Biochemist: The target is the putative HTH-type transcriptional regulator YxaF, from bacteria.

Target sequence: MSDRHDVVPILAGVFRDHGFDGSSLAVISRCTGLGKGSLYHYFPRGKQEMAEAVLDDVELWFHHNVFEPLRHGDDAASTTHDMFEQTARYFRSNRLVCLFGAFTLGLERATFSSRVATHFTQWIEALTPVLQRLGHGDSAAELAEEIVAGIQGALVLARAFDDATRFDRVLARLEASAARVSAGVHA

Starting minibinder: MSLLEELREYLRENPGVSGDELERWFRERVKEHYRRYKEYHGDTSSNEAADRRVIDSLAAMKLRLLRQ

Computed backbone of the complex, before any changes:
């Protein structure tokens, strides 16, 4: 292990498996193969900086594959579909864990709260204009929030039932709700 | 070093830096992190306009977080 970029993906796995609070330096040292001195060389501020570096990579992925395509996609229907496809691909490749969701659950939740709120706000705000163009009008922002929340719920249910097909089915229902204008699940 | 820590360190070393200079400097840091990220993940794709939008969007987000 000769570069901090080699360590960050291993750390992401550790944080997905153990959460922030459960990822002791001993666990991190074992999983990375690096002693504490080497870890502090790459991450002088310790575990908090390790988590920040992991989130930097996740944020890069979401900006590239989700947020900017939503903001700049021409066709609203294909743009929406592509978002669901990329989201499914991402979480299936990442143990069905959203680190932004996970980092709100521990003793250190205040440390990450602004960053987590910004992540979900960006997703909702990027998706809303796309849903408006699909014909959802004034309901577009509420639907965007329901979709972003539903993706989190899908991850929770898939892990709770140990059933990845449940994640897929919930996402399909969420995509169907985006595609259904005026006949959605309005009350 | 995380991108937010790089920002904090730059501000400590350059306390009089203008907002425009800070943004230009930080955008280059985000660009470098993005390039290394793509290298690590084996992503050889290149679309300069799309890459620039990602870099600008992420840099703006991080600067807003710092100002909060």
């Amino acid at each position: 292990m000769s570069d901090r970029h080699d360590v960050v993906p291993i750390l992401a796995g550790v944080f997905r498996d153990h959460g922030f609070d459960g990822s002791s330096l001993a666990v991190i040292s074992r999983c990375t193969g690096l002693g504490k001195g080497s870890l502090y060389h790459y991450f002088p501020r310790g575990k908090q900086e390790m988590a920040e570096a992991v989130l930097d990579d996740v944020e890069l992925w979401f900006h590239h594959n989700v947020f900017e395509p939503l903001r700049h996609g021409d066709d609203a229907a294909s743009t929406t579909h592509d978002m669901f496809e990329q989201t499914a691909r991402y979480f299936r490749s990442n143990r069905l864990v959203c680190l932004f969701g996970a980092f709100t659950l521990g003793l250190e939740r205040a440390t990450f709260s602004s960053r987590v709120a910004t992540h979900f706000t960006q997703w909702i705000e990027a998706l809303t204009p796309v849903l408006q163009r699909l014909g959802h009008g004034d309901s577009a922002a509420e639907l965007a929030e329901e979709i972003v929340a539903g993706i989190q719920g899908a991850l929770v249910l898939a892990r709770a039932f140990d059933d990845a097909t449940r994640f897929d089915r919930v996402l399909a229902r969420l995509e169907a709700s985006a595609a259904r204008v005026s006949a959605g699940v309005h009350a | 070093m995380s991108l937010l820590e790089e920002l904090r360190e730059y501000l400590r070393e350059n306390p009089g830096v203008s907002g425009d200079e800070l943004e230009r400097w930080f955008r280059e840091r985000v660009k470098e992190h993005y390039r290394r990220y793509k290298e690590y993940h084996g992503d050889t794709s290149s679309n300069e306009a799309a890459d620039r939008r990602v870099i600008d969007s992420l840099a703006a987000m991080k600067l807003r977080l710092l100002r909060q």

Structural biologist: All the structures and effects on binding here are computed, based on how a prediction model judges the interface, and none is measured.

Biochemist: What does R8->N do in the binder's first helix?

Structural biologist: The mutant ranks far lower than the starting design. Binder R8 sits near target R45, so removing a positive charge might seem a relief, yet the binder is left with no reliable placement. The contacts don't explain this, though asparagine is generally a poor helix former.

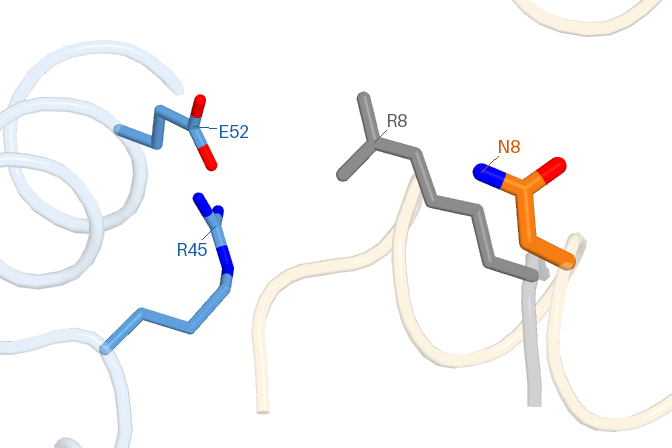
R8->N near target R45 and E52, with the old side chain in gray, the new one in orange and target residues in blue. Here and below, any dashes link polar atoms that lie close in one sampled model; the text counts only contacts that most of the models share.

Biochemist: And S2->T/L3->P, where that helix begins?

Structural biologist: Predicted affinity is much lower. In the incumbent, still the starting design, S2 hydrogen-bonds to target E49 and E52, while L3 rests against target D56 and makes a backbone hydrogen bond to it. The mutant has no dependable pose. Proline lacks a backbone NH and threonine adds a branch, but this pair alone can't apportion the blame.

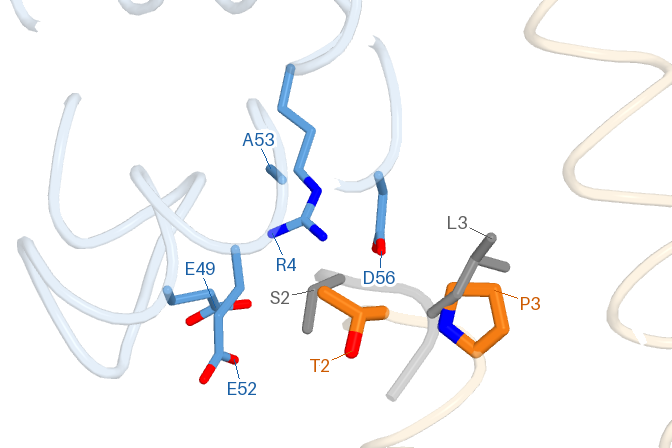
S2->T/L3->P with target R4, E49, E52, A53 and D56.

Biochemist: Suppose the pair is L3->P/Y40->R, reaching into helix 2?

Structural biologist: It ranks about level, so the incumbent stays. P3 still touches target D56 but lacks the backbone hydrogen bond, and binder S2 loses its bond to target E49. Where Y40 lies against target H5 and P9, arginine keeps P9 and forms a salt bridge with target D57. Gains and losses may cancel.

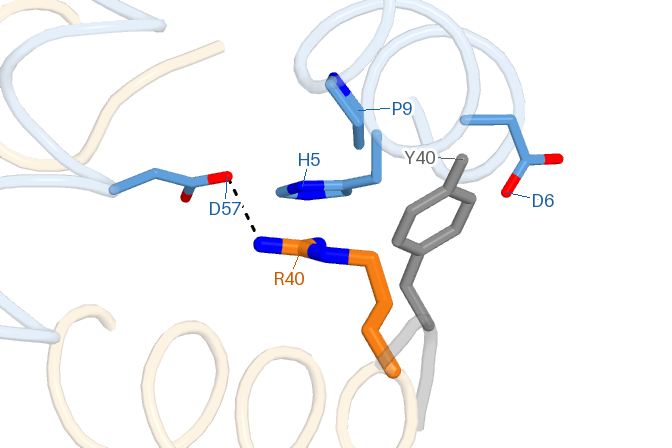
Y40->R with target H5, D6, P9 and D57.

Biochemist: What about L3->P alone?

Structural biologist: The modelled interface deteriorates. No trustworthy pose emerges, plausibly because proline cannot donate the backbone hydrogen bond to target D56. By comparison, Y40->R seems to compensate for the proline, whereas S2->T seems to deepen the loss.

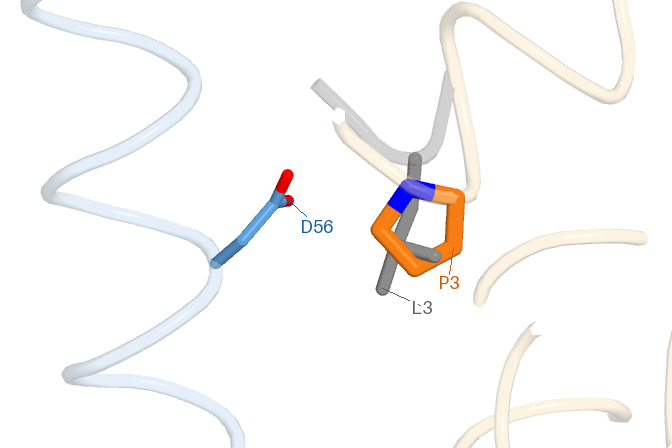
L3->P beside target D56.

Biochemist: How does V54->I fare in helix 3?

Structural biologist: Predicted affinity is essentially unchanged, and valine stays. Isoleucine nestles against the same target residues, H63, H64 and E68, while binder S57 loses its hydrogen bond to E68. The extra carbon apparently fits but finds no new partner.

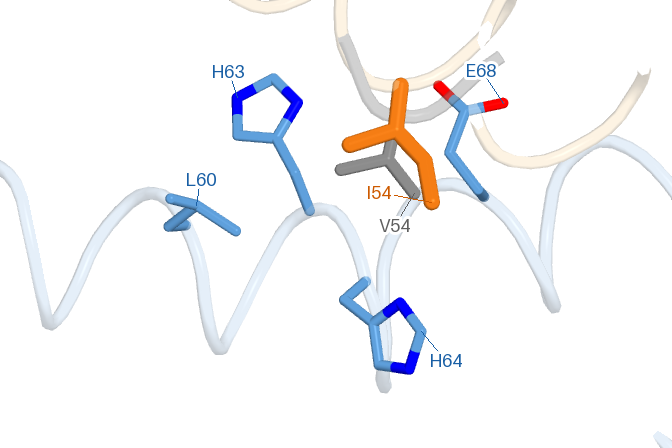
V54->I among target L60, H63, H64 and E68.

Biochemist: What happens with the charge reversal R8->E?

Structural biologist: It is expected to hurt. Glutamate removes the like-charge pairing with target R45 but finds no lasting partner. Binder E5 now lies near the target's acidic E49 and E52, and binder S2 loses its bond to E49. Arginine may suit these acidic surroundings, although charge can't be everything, since neutral asparagine ranks lower still.

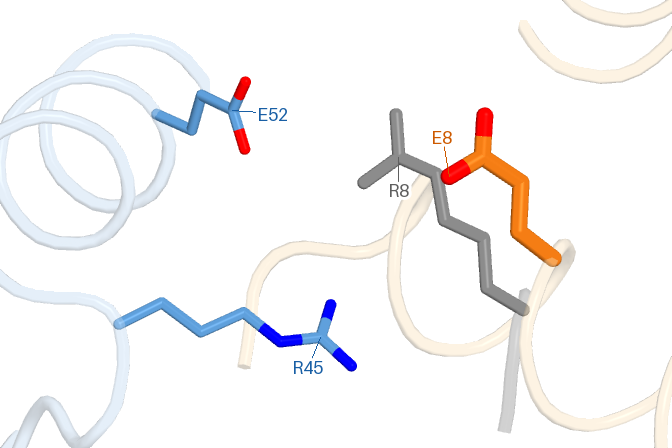
R8->E near target R45 and E52.

Biochemist: And Y37->F, in helix 2?

Structural biologist: The modelled interface improves, and this mutant becomes the incumbent. Tyrosine lies against target D57 and L60; phenylalanine keeps both and also reaches W61. Elsewhere, binder S2 loses its bond to target E49, and binder R8 is no longer close to target R45. I infer that a ring without a hydroxyl settles better against the hydrophobic L60 and W61.

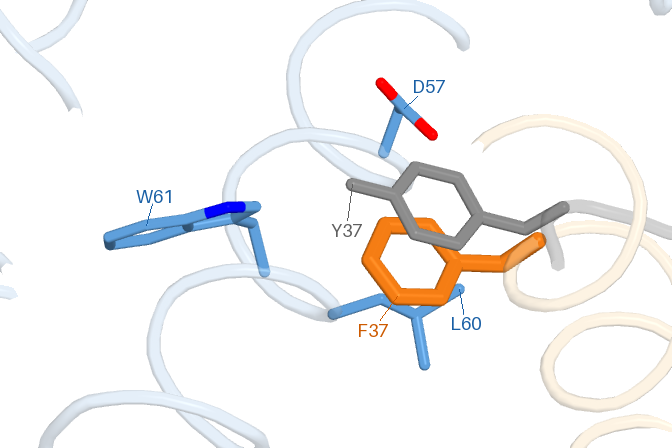
Y37->F against target D57, L60 and W61.

Biochemist: What does Y34->F do, one turn away?

Structural biologist: It ranks higher and is carried forward with F37. The ring still lies against target L60 and H64, but tyrosine's hydrogen bond to H64 is gone, as is the packing of binder S57 against target E68. That hydrogen bond may not repay the cost of taking a hydroxyl out of water.

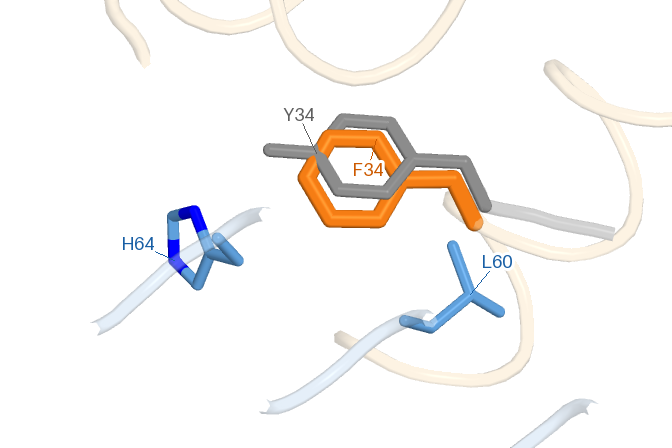
Y34->F against target L60 and H64.

Biochemist: How about F37->K?

Structural biologist: Predicted affinity falls far below the incumbent's. Lysine could in principle pair with target D57, but the binder no longer docks convincingly. A flexible, charged chain is probably a poor substitute for a ring covering target L60 and W61.

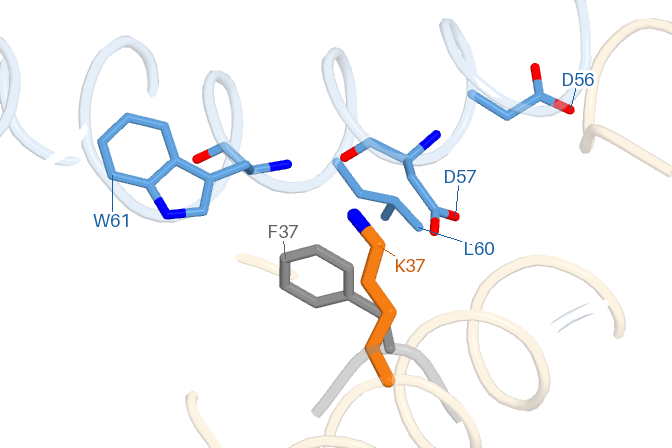
F37->K laid onto the earlier design's pose, with target D56, D57, L60 and W61.

Biochemist: And F34->K?

Structural biologist: The modelled interface deteriorates sharply. With the ring gone from target L60 and H64, the binder's position becomes uncertain. The ranking here runs phenylalanine, tyrosine, lysine, consistent with a preference for a nonpolar surface.

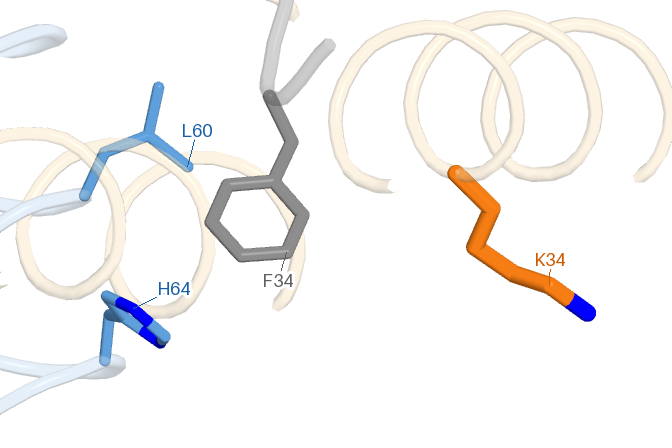
F34->K laid onto the earlier design's pose, with target L60 and H64.

Biochemist: What comes of R53->N, in helix 3?

Structural biologist: It is expected to make little difference and isn't kept. Arginine leans on target H72. Asparagine does too, adding a hydrogen bond to it and a contact with target E68. Additional polar contacts need not improve a design, perhaps because water serves those groups about as well.

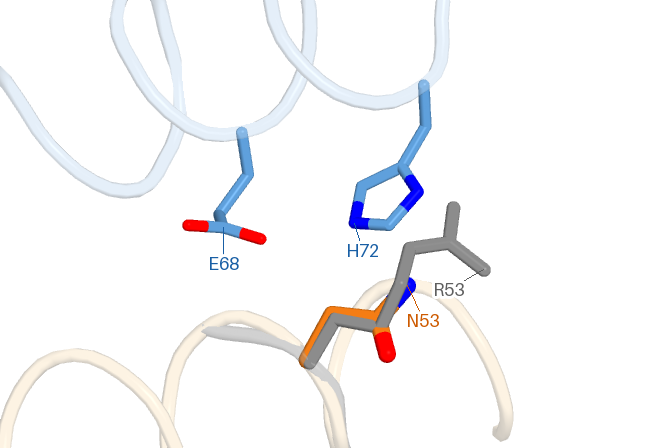
R53->N beside target E68 and H72.

Biochemist: And L65->K, toward the other end of that helix?

Structural biologist: This mutant ranks much lower. Leucine sits against target S114 and R115, whereas lysine only grazes them, possibly repelled by the arginine. The effects spread: binder L58 and M61 lose contact with target E59, and binder R8 loses a salt bridge that it makes to target E52 in the incumbent.

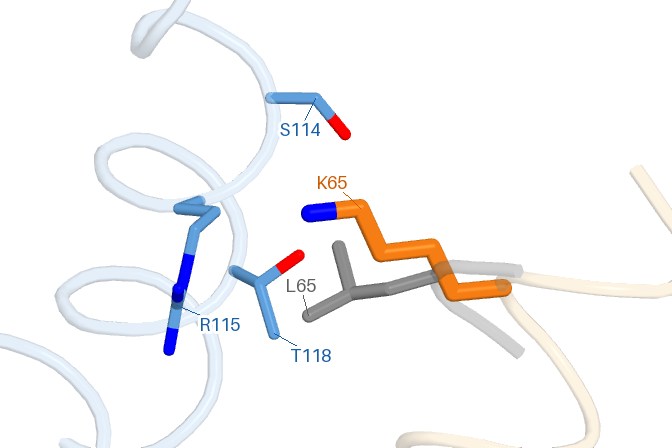
L65->K near target S114, R115 and T118.

Biochemist: What does K62->W do, also in helix 3?

Structural biologist: It is expected to hurt badly. Lysine forms salt bridges with target D56 and E59, despite the positive target R115 nearby. Tryptophan lies against R115 but gives up those bridges, and the one from binder R8 to target E52 also disappears. Pairing with the acids seems to matter more than escaping the like charge.

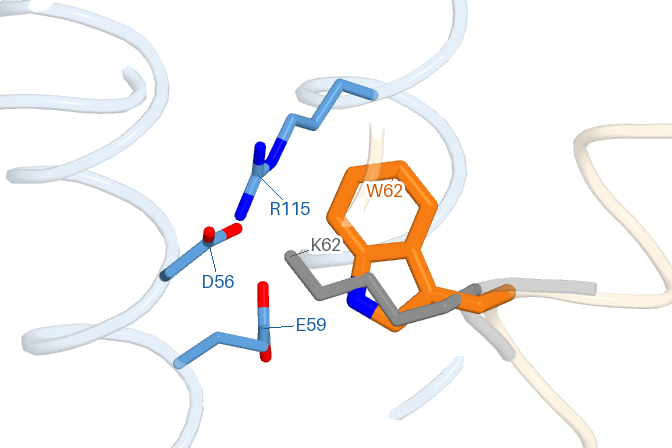
K62->W among target D56, E59 and R115.

Biochemist: What about F37->L/S57->T, in helices 2 and 3?

Structural biologist: Predicted affinity is far lower. In the incumbent, F37 covers target D57, L60 and W61, and S57 hydrogen-bonds to target H63, E68 and R71. The mutant yields no credible pose. Leucine may cover too little, or threonine's methyl may crowd the polar site; neither replacement is seen alone.

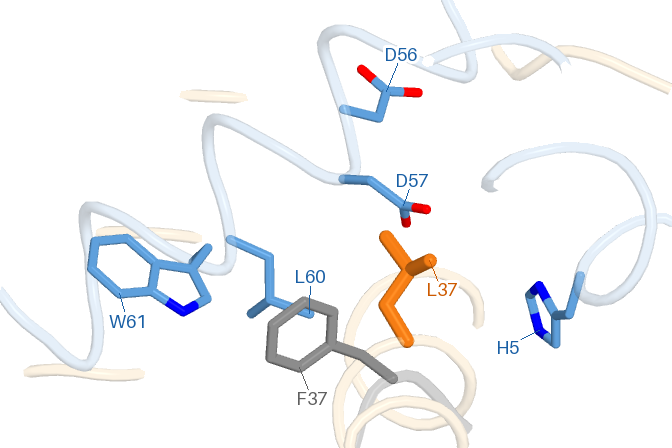
F37->L with target H5, D56, D57, L60 and W61.

Biochemist: And E5->S/M61->V, in helices 1 and 3?

Structural biologist: The mutant ranks higher, and both replacements are kept. E5 touches target R45 and E49 and forms a salt bridge with R45; serine instead hydrogen-bonds to R45 and E52. M61 contacts target E59, T118 and Q122, while valine keeps only Q122, and binder L58 also loses E59. Removing a negative charge near target acids could help, as could a more compact side chain at 61, but their contributions can't be separated.

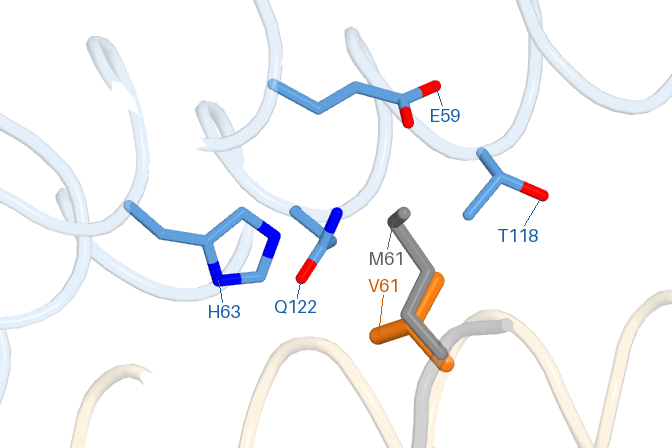
M61->V with target E59, H63, T118 and Q122.

Biochemist: Which design is best overall?

Structural biologist: That mutant, carrying E5->S/Y34->F/Y37->F/M61->V. It ranks far higher than the start, and its interface is predicted with confidence.

Final sequence: MSLLSELREYLRENPGVSGDELERWFRERVKEHFRRFKEYHGDTSSNEAADRRVIDSLAAVKLRLLRQ

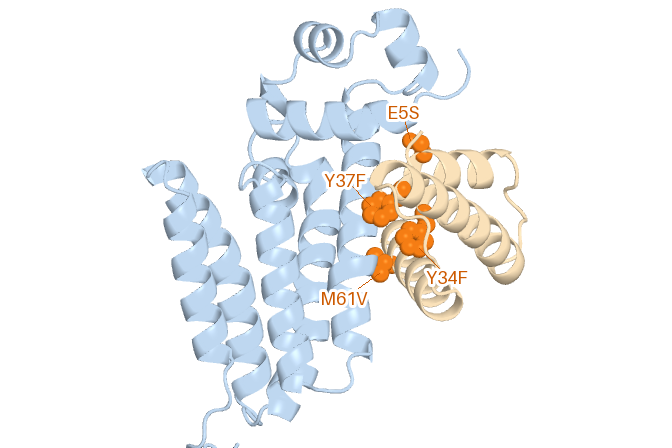
The whole final complex, with the target in pale blue, the binder in pale orange and side chains that differ from the start as orange spheres.

Biochemist: So what does this target want from a binder?

Structural biologist: The predictions favor phenylalanines at binder positions 34 and 37, over target L60, W61 and H64. Along helix 3, they favor a positive K62 for target D56 and E59, and a nonpolar L65 against target S114 and R115. The best design also keeps S57 bonded to target H63, E68 and R71, and L58 against target L60 and H63, though neither is changed alone.

Near the binder's N-terminus, they favor R8 and a backbone at position 3 that can hydrogen-bond to target D56. Serine at 5 and valine at 61 are supported only as a pair, while 53 and 54 tolerate asparagine and isoleucine respectively. The predictions argue against lysine at 34, 37 or 65, tryptophan at 62, asparagine or glutamate at 8, and uncompensated proline at 3.